A binder to this ArsR family transcriptional regulator faces a mixed surface. The site is mostly helical, with aliphatic and aromatic side chains lying among arginines and carboxylates, so an antibody has to accommodate both groups that are readily buried and groups that are costly to take out of water.

The target sequence is: MMPLDLLRENSEAMANRLRILSHPDRLLMLCRMSDEEVTVGELVELTGMSQSAVSQHLAKFRDMGLVTVRPDAQTRYYKLVDNDVRQIILALWEICQAGMSGAPDSCASA

The starting antibody Fv is: VH: QITLKESGPTLVKPTQTLTLTCTFSGFSLATQNALVSWIRQPPGKALEWLALIFTLGTVWNNPSLKSRLTVTKDTSKNQVVLTMTNMDPVDTATYYCARFHIIVGFVYWGQGTLVTVSS VL: DIQMTQSPSSLSTSVGDRVTITCRASQGISKRLAWYQQKPGKAPKLLIYEASKLYSGVASRFSGSGSGTDFTFTISSLQPEDVATYFCQQDYGGSFTFGQGTKLEIK

Structure prediction before any mutation:
Amino acid sequence: MMPLDLLRENSEAMANRLRILSHPDRLLMLCRMSDEEVTVGELVELTGMSQSAVSQHLAKFRDMGLVTVRPDAQTRYYKLVDNDVRQIILALWEICQAGMSGAPDSCASA
Amino acid sequence: QITLKESGPTLVKPTQTLTLTCTFSGFSLATQNALVSWIRQPPGKALEWLALIFTLGTVWNNPSLKSRLTVTKDTSKNQVVLTMTNMDPVDTATYYCARFHIIVGFVYWGQGTLVTVSS
Amino acid sequence: DIQMTQSPSSLSTSVGDRVTITCRASQGISKRLAWYQQKPGKAPKLLIYEASKLYSGVASRFSGSGSGTDFTFTISSLQPEDVATYFCQQDYGGSFTFGQGTKLEIK
């Protein structure tokens, strides 16, 4: 089947993924979780947000099936599992790295 | 636990082609999106980045070495392979594979393997 | 290519002293800089990412600062186990460059 036909079939799901990524703090959190299990504390360190704000974003990611949680004693470890979101994140990172004409902070602004 | 291990020859003659394999344990290249890099360190000198392979197979190479490098991935064997042509004594170094994280950097490293290039 | 220049190349000081190492990039790299520790015969260990953020499990005596071209790595109180070579590394612009390293020793 042609790639355009596949996009039409999945356009709503892909658009929902893009909407989640359109928030700076959510983008950073999903990037951090993409290759590594992380705790709420590590996401607080990365983003500078409050623990409650981080937890609210994590709840949203879990409800959408984008991340998993693994409990270990009193600690919860989060990891990005949605492959489409992960590939979008890697593509964005590649674009930022390749943008020689952009400002040094262009990826952080995107 | 996630571990990486380099394997391949420890002695190579000038002009020969070096092939090194990085094998992952505790992590699956097929199901987890890992970026894998080859990095070398000549004795007593700075680390030099060689290449980075993305999950879909795109490869970024150090521009000064690009014509000599090939990096491939075999997800079924949980391996990444470096091939470097036309070896020279100046290429004597410890070769590492490492897993790259786009936010935090090179977190997981192999133990490294010393490759000596001499007659 | 973005060149990374570290200073000093070596340093000898006493347990408990404050250690400062600098890294300069040949062009602006924003905060795309990491610091690594490497002990003889071992692979590097990540300490600091994004110029100033402490990686998980790394002792709080390690810190980093800077943006653009000038970066500083600090050990607030040197411990015997901190004897190692320290490297900066940039990941701006689709390539990776390491500083030449700073060898840290105890008097």
């Amino acid at each position: 089947m042609m790639p355009l036909d596949l996009l039409r079939e999945n356009s709503e799901a892909m658009a929902n993924r893009l909407r989640i990524l359109s928030h700076p703090d959510r983008l950073l959190m999903l990037c951090r979780m993409s290759d590594e299990e992380v705790t709420v504390g590590e996401l607080v360190e990365l983003t500078g947000m409050s623990q409650s704000a981080v937890s609210q974003h994590l709840a949203k990611f879990r409800d959408m099936g984008l991340v998993t949680v693994r409990p270990d004693a009193q600690t919860r470890y989060y990891k990005l599992v949605d492959n489409d979101v992960r590939q979008i994140i890697l593509a964005l990172w590649e674009i930022c790295q390749a943008g020689m004409s952009g400002a040094p902070d262009s990826c952080a602004s995107a | 636990q996630i571990t990486l291990k380099e394997s391949g020859p420890t002695l190579v003659k000038p002009t020969q082609t070096l092939t090194l394999t990085c094998t992952f344990s505790g992590f699956s290249l097929a199901t987890q999106n890992a970026l894998v890099s080859w990095i070398r360190q000549p004795p007593g000198k700075a680390l030099e980045w060689l290449a980075l392979i993305f999950t879909l197979g795109t490869v970024w190479n150090n521009p000064s070495l690009k014509s000599r490098l090939t990096v491939t991935k075999d997800t079924s064997k949980n391996q990444v392979v470096l091939t470097m042509t036309n070896m020279d004594p100046v290429d004597t170094a410890t070769y590492y594979c490492a897993r790259f994280h786009i936010i935090v950097g090179f977190v997981y490293w192999g133990q490294g393997t010393l490759v000596t290039v001499s007659s | 290519d973005i060149q990374m220049t570290q200073s000093p190349s070596s340093l000898s000081t006493s347990v408990g002293d404050r250690v400062t190492i600098t890294c300069r990039a040949s062009q602006g790299i924003s905060k795309r800089l990491a610091w690594y520790q490497q002990k003889p015969g071992k692979a590097p260990k990540l300490l600091i990412y994004e110029a100033s953020k402490l990686y998980s499990g790394v002792a709080s005596r390690f810190s980093g600062s800077g943006s653009g071209t000038d970066f500083t790595f600090t050990i607030s109180s040197l411990q015997p186990e901190d004897v190692a070579t320290y490297f900066c590394q940039q990941d701006y612009g689709g390539s990776f460059t390491f500083g030449q390293g700073t060898k840290l020793e105890i008097k």

All structures and binding effects described here, however plausible, are computed rather than measured. Antibody residues carry the prefix HC or LC for the heavy or light chain, and residues without a prefix belong to the target. Numbering runs sequentially along each chain and follows no antibody scheme. Each round is compared with the template, the best design up to that point.

Round 1 makes HC F54L/L56T in CDR-H2, where the phenylalanine rests against W93 and the leucine only grazes Q87. Predicted binding is greatly improved, and the variant becomes the template. HC L54 lies against E94, HC T56 has no lasting contact, and HC T55 between them now meets L90. Smaller side chains may let the loop settle better against the helix, though neither change can be credited alone.

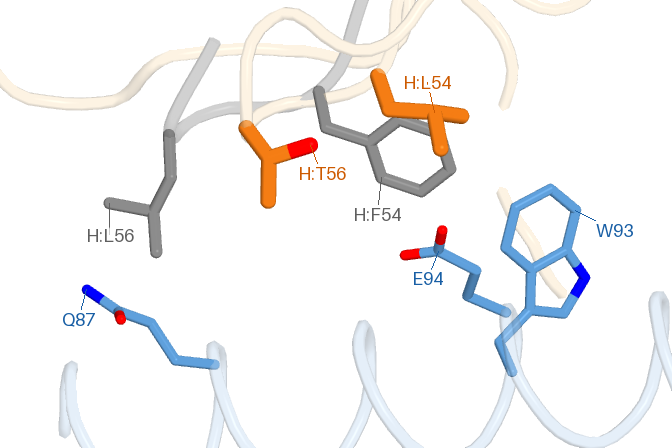
HC F54L/L56T beside Q87, W93 and E94, with old side chains gray, new ones orange and target residues blue. Throughout, dashed lines are the polar contacts of just the one model drawn; the text counts only contacts that most of the models share.

Round 2 tries HC Q32G with LC Y55R. The CDR-H1 glutamine hydrogen-bonds to R86 through its backbone, while the CDR-L2 tyrosine both leans on E36 and hydrogen-bonds to it. This variant is less likely to bind, by the model. The glycine keeps the backbone bond and the arginine forms a salt bridge with E36, but neighbouring LC L54 and LC S56 lose hydrogen bonds to E45, R32 and E42. The new charge pair may not repay that disturbance.

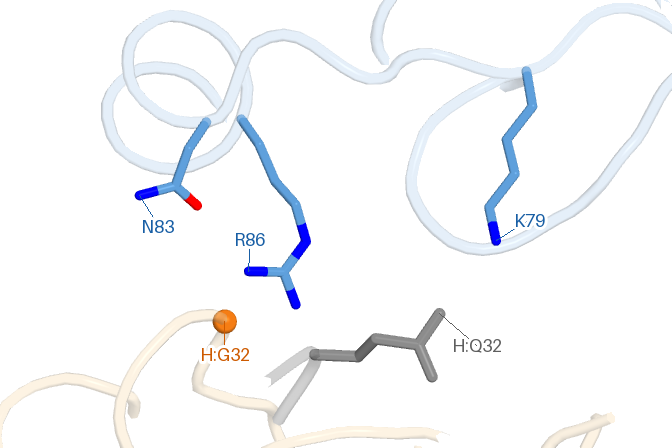
HC Q32G, shown with K79, N83 and R86.

In round 3, HC I103D replaces a CDR-H3 isoleucine that sits against C31 and R32. Predicted binding is sharply reduced. The aspartate touches A108 instead, and HC H101 loses its hold on R32 and the backbone of S34. A short, charged side chain is probably a poor partner for a cysteine and the hydrocarbon stem of an arginine, despite the positive charge nearby.

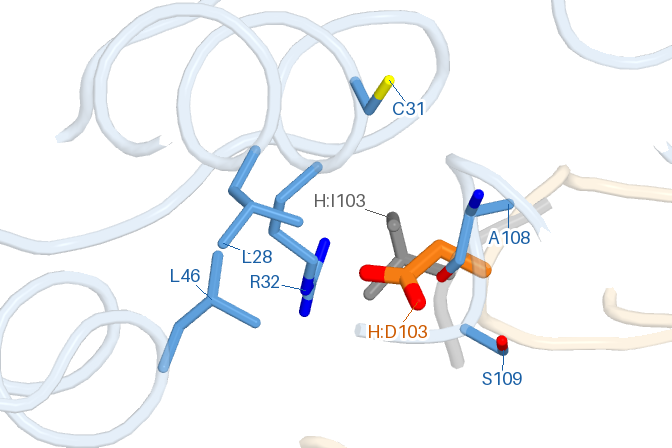
HC I103D among L28, C31, R32, L46 and A108.

Round 4 adds a methyl group in CDR-L3 with LC G93A, at a glycine whose backbone bonds to Q97. Predicted binding is essentially unchanged, and the template stays. The alanine preserves that bond and reaches M100, a contact that seems too small to matter.

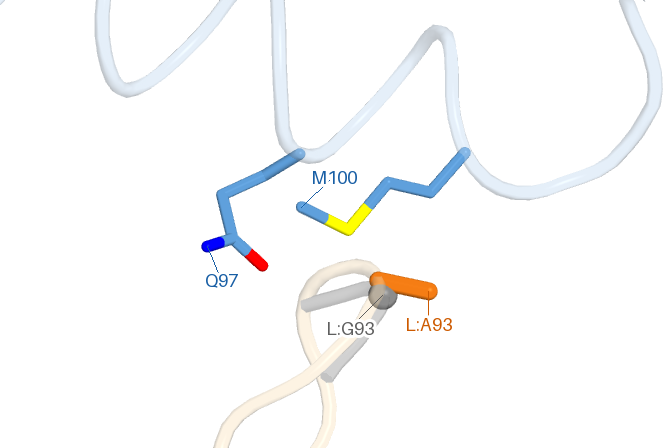
LC G93A next to Q97 and M100.

HC L54I/F100L, in round 5, alters the leucine lying on E94 and a CDR-H3 phenylalanine lying on W93. By the model, the variant is about as likely to bind as the template, and it is not kept. Each new residue retains its predecessor's partner, which suggests that both positions accept some reshaping of a nonpolar side chain.

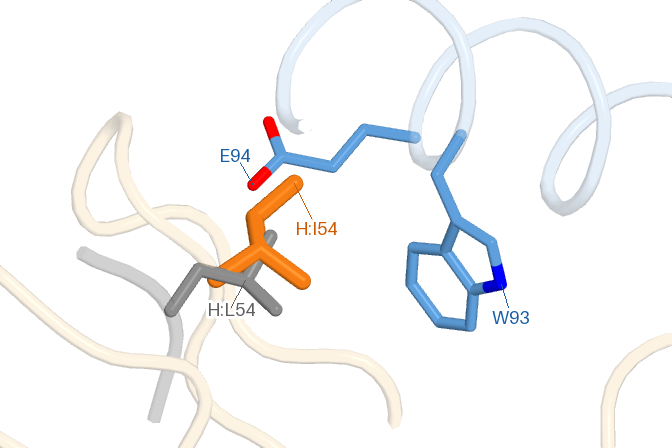
HC L54I, shown with W93 and E94.

Round 6 combines HC A34L with LC Y49G. The CDR-H1 alanine just brushes R86, and the framework tyrosine has only marginal contact with R32, E45 and L46. The pair is much less likely to bind, by the model. The leucine presses against D35, the glycine makes no stable contact, and HC I102 comes away from C31. Added bulk near D35 or a cavity left by the tyrosine could each displace CDR-H3, and this round cannot separate them.

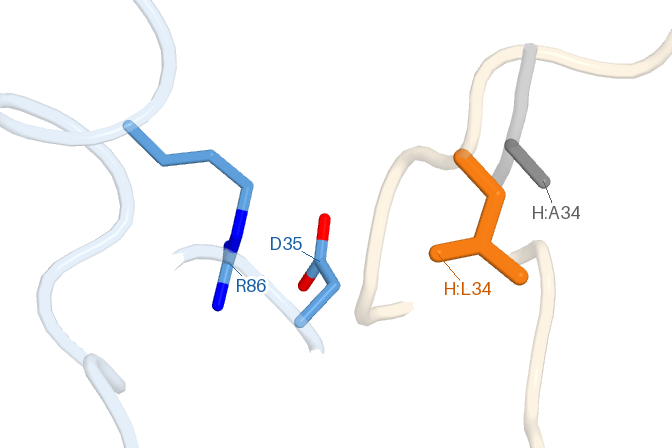
HC A34L alongside D35 and R86.

Round 7 changes the same lightly engaged tyrosine, along with a CDR-L3 glycine whose backbone bonds to Q97, as LC Y49I/G94E. Predicted binding holds level, so the template is retained. The isoleucine has no persistent partner, the glutamate meets A98, and HC H101 trades R32 and S34 for D35. The tyrosine ring therefore appears dispensable, at least when a sizeable nonpolar residue takes its place.

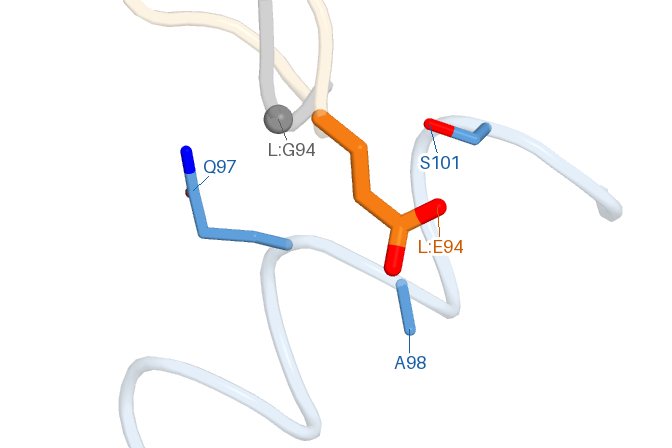
LC G94E near Q97, A98 and S101.

Round 8 makes HC L35W/W60V. Both original residues touch W93, the leucine from CDR-H1 and the tryptophan from CDR-H2, and the latter also covers Q97. The result is a large reduction in predicted binding. HC W35 engages W93, E94 and Q97, but HC V60 scarcely reaches the target, HC F100 loses W93, and HC I102 loses L90. Relocating the large ring apparently disrupts the fit of the whole cluster around W93, however well connected the new ring looks.

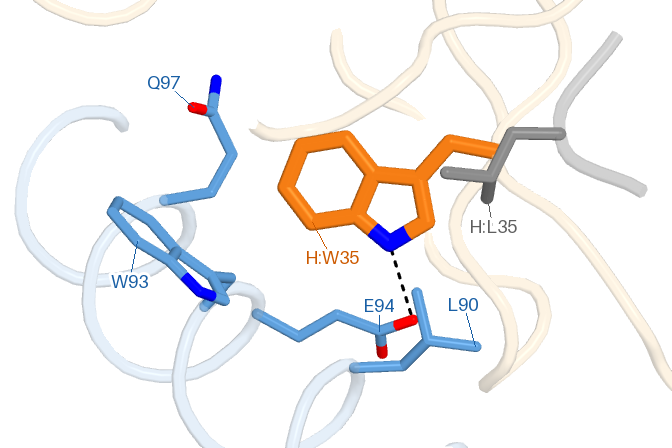
HC L35W with L90, W93, E94 and Q97.

In round 9, HC I102W accompanies LC E50V. The CDR-H3 isoleucine nestles among C31, L90 and W93, whereas the CDR-L2 glutamate only skims L46. By the model, binding becomes far less likely. The tryptophan keeps L90 and W93 and adds S34 and I89, but gives up C31, while the valine finds no regular partner. The ring may be too large for this recess, although removing the light-chain charge could also contribute.

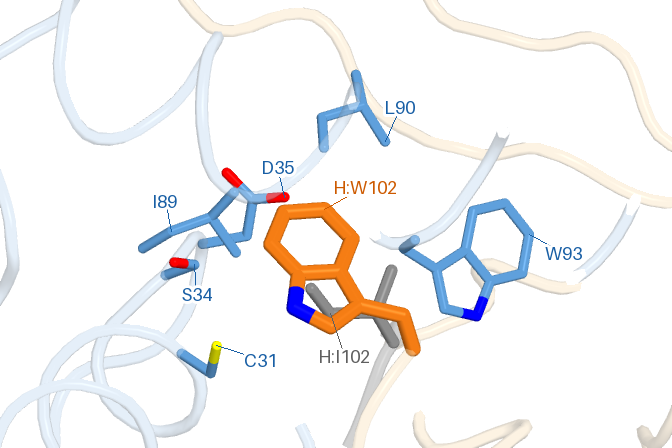
HC I102W among C31, S34, I89, L90 and W93.

Round 10 changes that isoleucine alone, with HC I102L, again starting from contacts with C31, L90 and W93. Predicted binding is reduced. The leucine retains C31 and W93 but not L90, which HC L35 now touches. Since the two isomers are alike in size and hydrophobicity, the preference probably reflects shape, with isoleucine's branch close to the backbone fitting better.

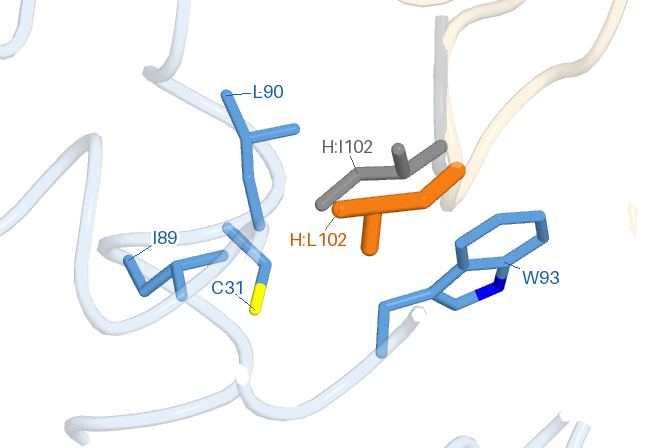
HC I102L beside C31, I89, L90 and W93.

LC S30Y/D91E is round 11. The CDR-L1 serine has no sustained contact in the template, and the CDR-L3 aspartate bonds to Q97 through its backbone. There is no appreciable shift in predicted binding, and neither change is carried forward. The tyrosine reaches P104, while the glutamate, LC G93 and LC G94 all lack their former backbone bonds to Q97. Either those bonds are worth little or the new packing offsets their loss.

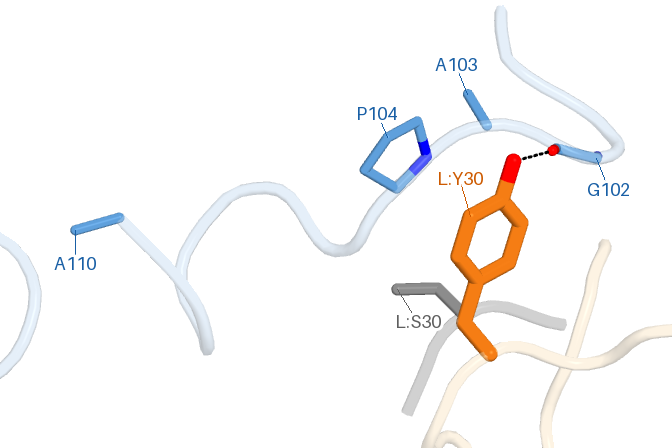
LC S30Y near G102, A103, P104 and A110.

Round 12 makes HC Q32G/I103E, replacing the glutamine whose backbone bonds to R86 and the isoleucine that covers C31 and R32. Predicted binding is greatly reduced. The glycine hardly reaches R86, the glutamate keeps only C31, and HC H101 lets go of R32 and S34. The glycine may share the cost, but the resemblance to round 3 suggests that a carboxylate suits HC 103 poorly at either length.

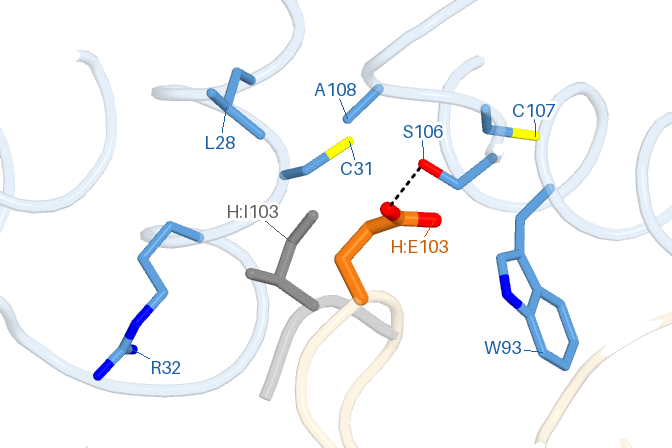
HC I103E with L28, C31, R32, W93 and A108.

Round 13 introduces HC Y108W at the end of CDR-H3, where the tyrosine makes no consistent contact with the target. This design is more likely to bind, by the model, and it becomes the template. The tryptophan lies against D35 and E36 in a target loop. Its larger ring probably spans a gap that tyrosine leaves open, and even acidic residues offer backbone and methylene surface for a ring to rest on.

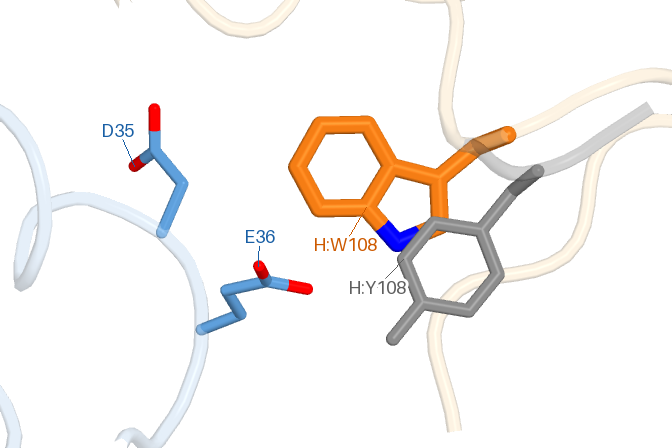
HC Y108W alongside D35 and E36.

In round 14, HC R99W replaces a CDR-H3 arginine that lies against D35 and forms a salt bridge with it, while also sitting close to the like charge of R86. A steep reduction in predicted binding follows. The tryptophan still touches D35 but cannot pair with its charge, and HC W108 loses contact with that aspartate. The salt bridge seems to outweigh any repulsion from R86, though crowding by the new ring may add to the loss.

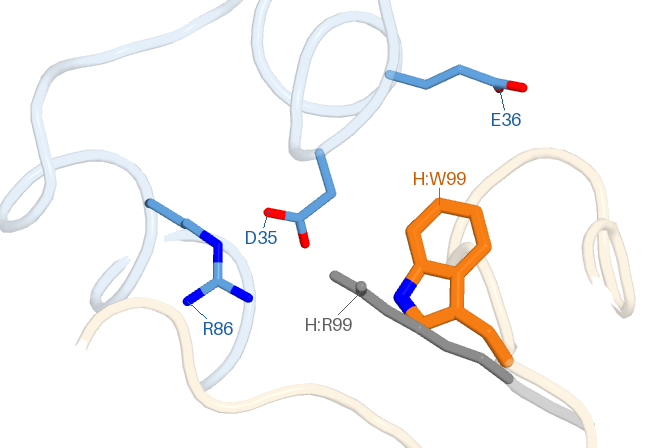
HC R99W, shown with D35, E36 and R86.

Round 15 tests HC N33Y, at a CDR-H1 asparagine whose backbone bonds to R86. The model makes this variant less likely to bind. The tyrosine keeps the bond and adds packing against N83 and Q87, while HC H101 loses its bond to the S34 backbone and HC I102 leaves I89. The ring may nudge CDR-H3 aside, but these mixed gains and losses give no clear explanation.

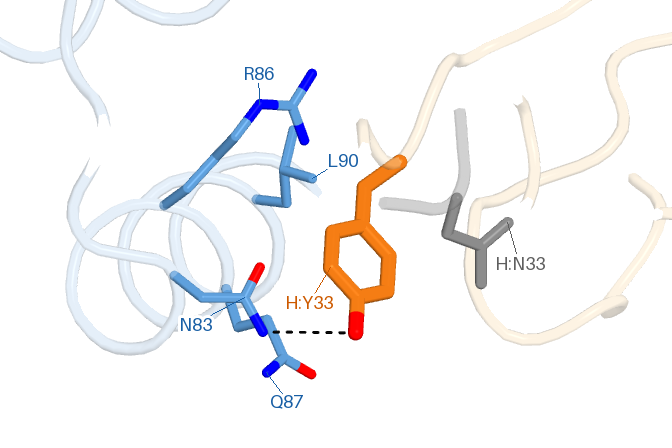
HC N33Y among N83, R86, Q87 and L90.

Round 16 makes LC K53L/G94N. The CDR-L2 lysine runs along E45 and L46 and hydrogen-bonds to the L46 backbone, while the glycine by now only grazes Q97. Predicted binding is improved, and both changes enter the template. The leucine rests on L46, and the asparagine remains at the fringe of Q97. Elsewhere, LC Y49 gains a hydrogen bond to R32, as does the HC I102 backbone to W93. A nonpolar partner for L46 is a plausible cause, but the two changes are not tested separately.

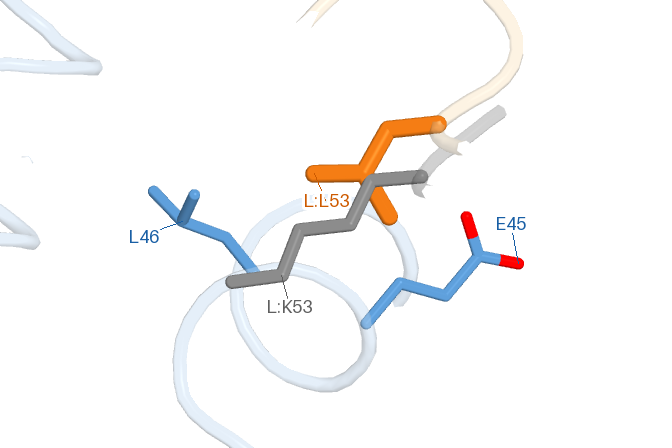
LC K53L next to E45 and L46.

Round 17 places two tyrosines with HC Q32Y/L54Y, where the glutamine's backbone bonds to R86 and the leucine touches E94. Predicted binding is reduced, and the template stands. HC Y32 adds packing on R86 and a backbone bond to Q87, and HC Y54 reaches W93 as well as E94. However, HC W60 loses W93 and A98, and the HC I102 backbone bond to W93 disappears. An aromatic ring at HC 54 may compete with its neighbours for W93, a reading that agrees with rounds 1 and 5, although none isolates the position.

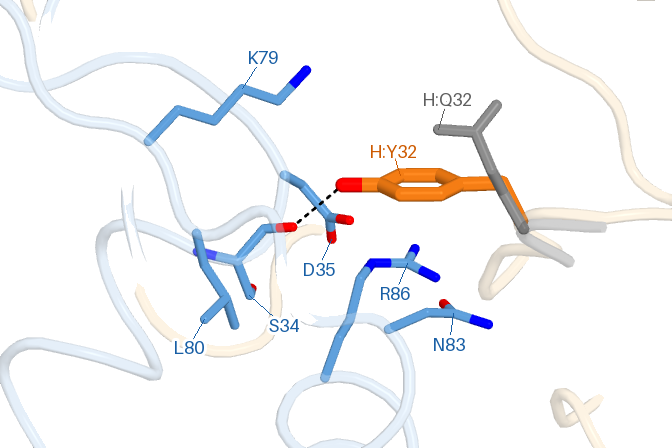
HC Q32Y with D35, K79, N83 and R86.

The best design overall is the template from round 16, which carries HC F54L/L56T/Y108W and LC K53L/G94N. By the model it is far more likely to bind than the starting Fv, and its interface is predicted with confidence.

Its sequence is: VH: QITLKESGPTLVKPTQTLTLTCTFSGFSLATQNALVSWIRQPPGKALEWLALILTTGTVWNNPSLKSRLTVTKDTSKNQVVLTMTNMDPVDTATYYCARFHIIVGFVWWGQGTLVTVSS VL: DIQMTQSPSSLSTSVGDRVTITCRASQGISKRLAWYQQKPGKAPKLLIYEASLLYSGVASRFSGSGSGTDFTFTISSLQPEDVATYFCQQDYGNSFTFGQGTKLEIK

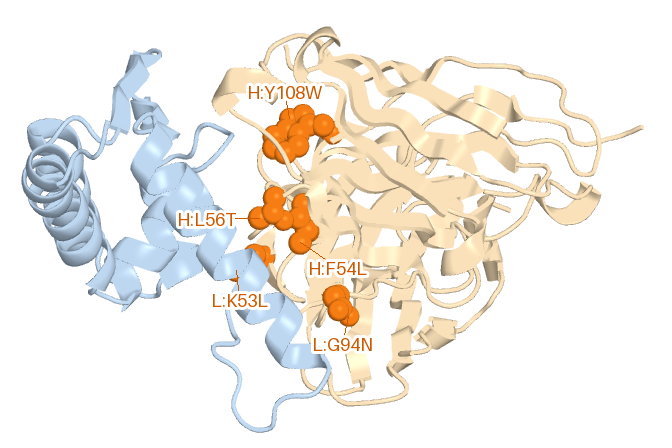
The whole final complex, with the target pale blue, the binder pale orange and side chains that differ from the start as orange spheres.

The predictions favor a closely fitted nonpolar core over C31, L90 and W93. In CDR-H3, isoleucine is preferred at HC 102, even over leucine, and at HC 103, where it also covers R32. HC L35, HC L52, HC W60, HC F100 and LC F96 surround W93, with leucine apparently acceptable at HC 100. Beside E94, the better-ranked designs have a medium aliphatic residue at HC 54, together with threonine at HC 56.

At the target's acidic loop, the model favors arginine at HC 99 to pair with D35 and tryptophan at HC 108 to lie against it. The best design also keeps LC Y55 on E36 and places LC L53 on L46, although the evidence for both comes from paired changes. CDR-H1 holds R86 through its backbone, and designs with larger side chains at HC 32 to 34 show reduced predicted binding. CDR-L3, near Q97, appears comparatively tolerant.

The predictions argue against a carboxylate at HC 103, extra bulk at HC 102, moving the tryptophan from HC 60 to HC 35, and trading the D35 salt bridge for an aromatic ring. A new contact is best judged by what it displaces, since several variants gain contacts at the changed residue while loosening their neighbours and lowering predicted binding.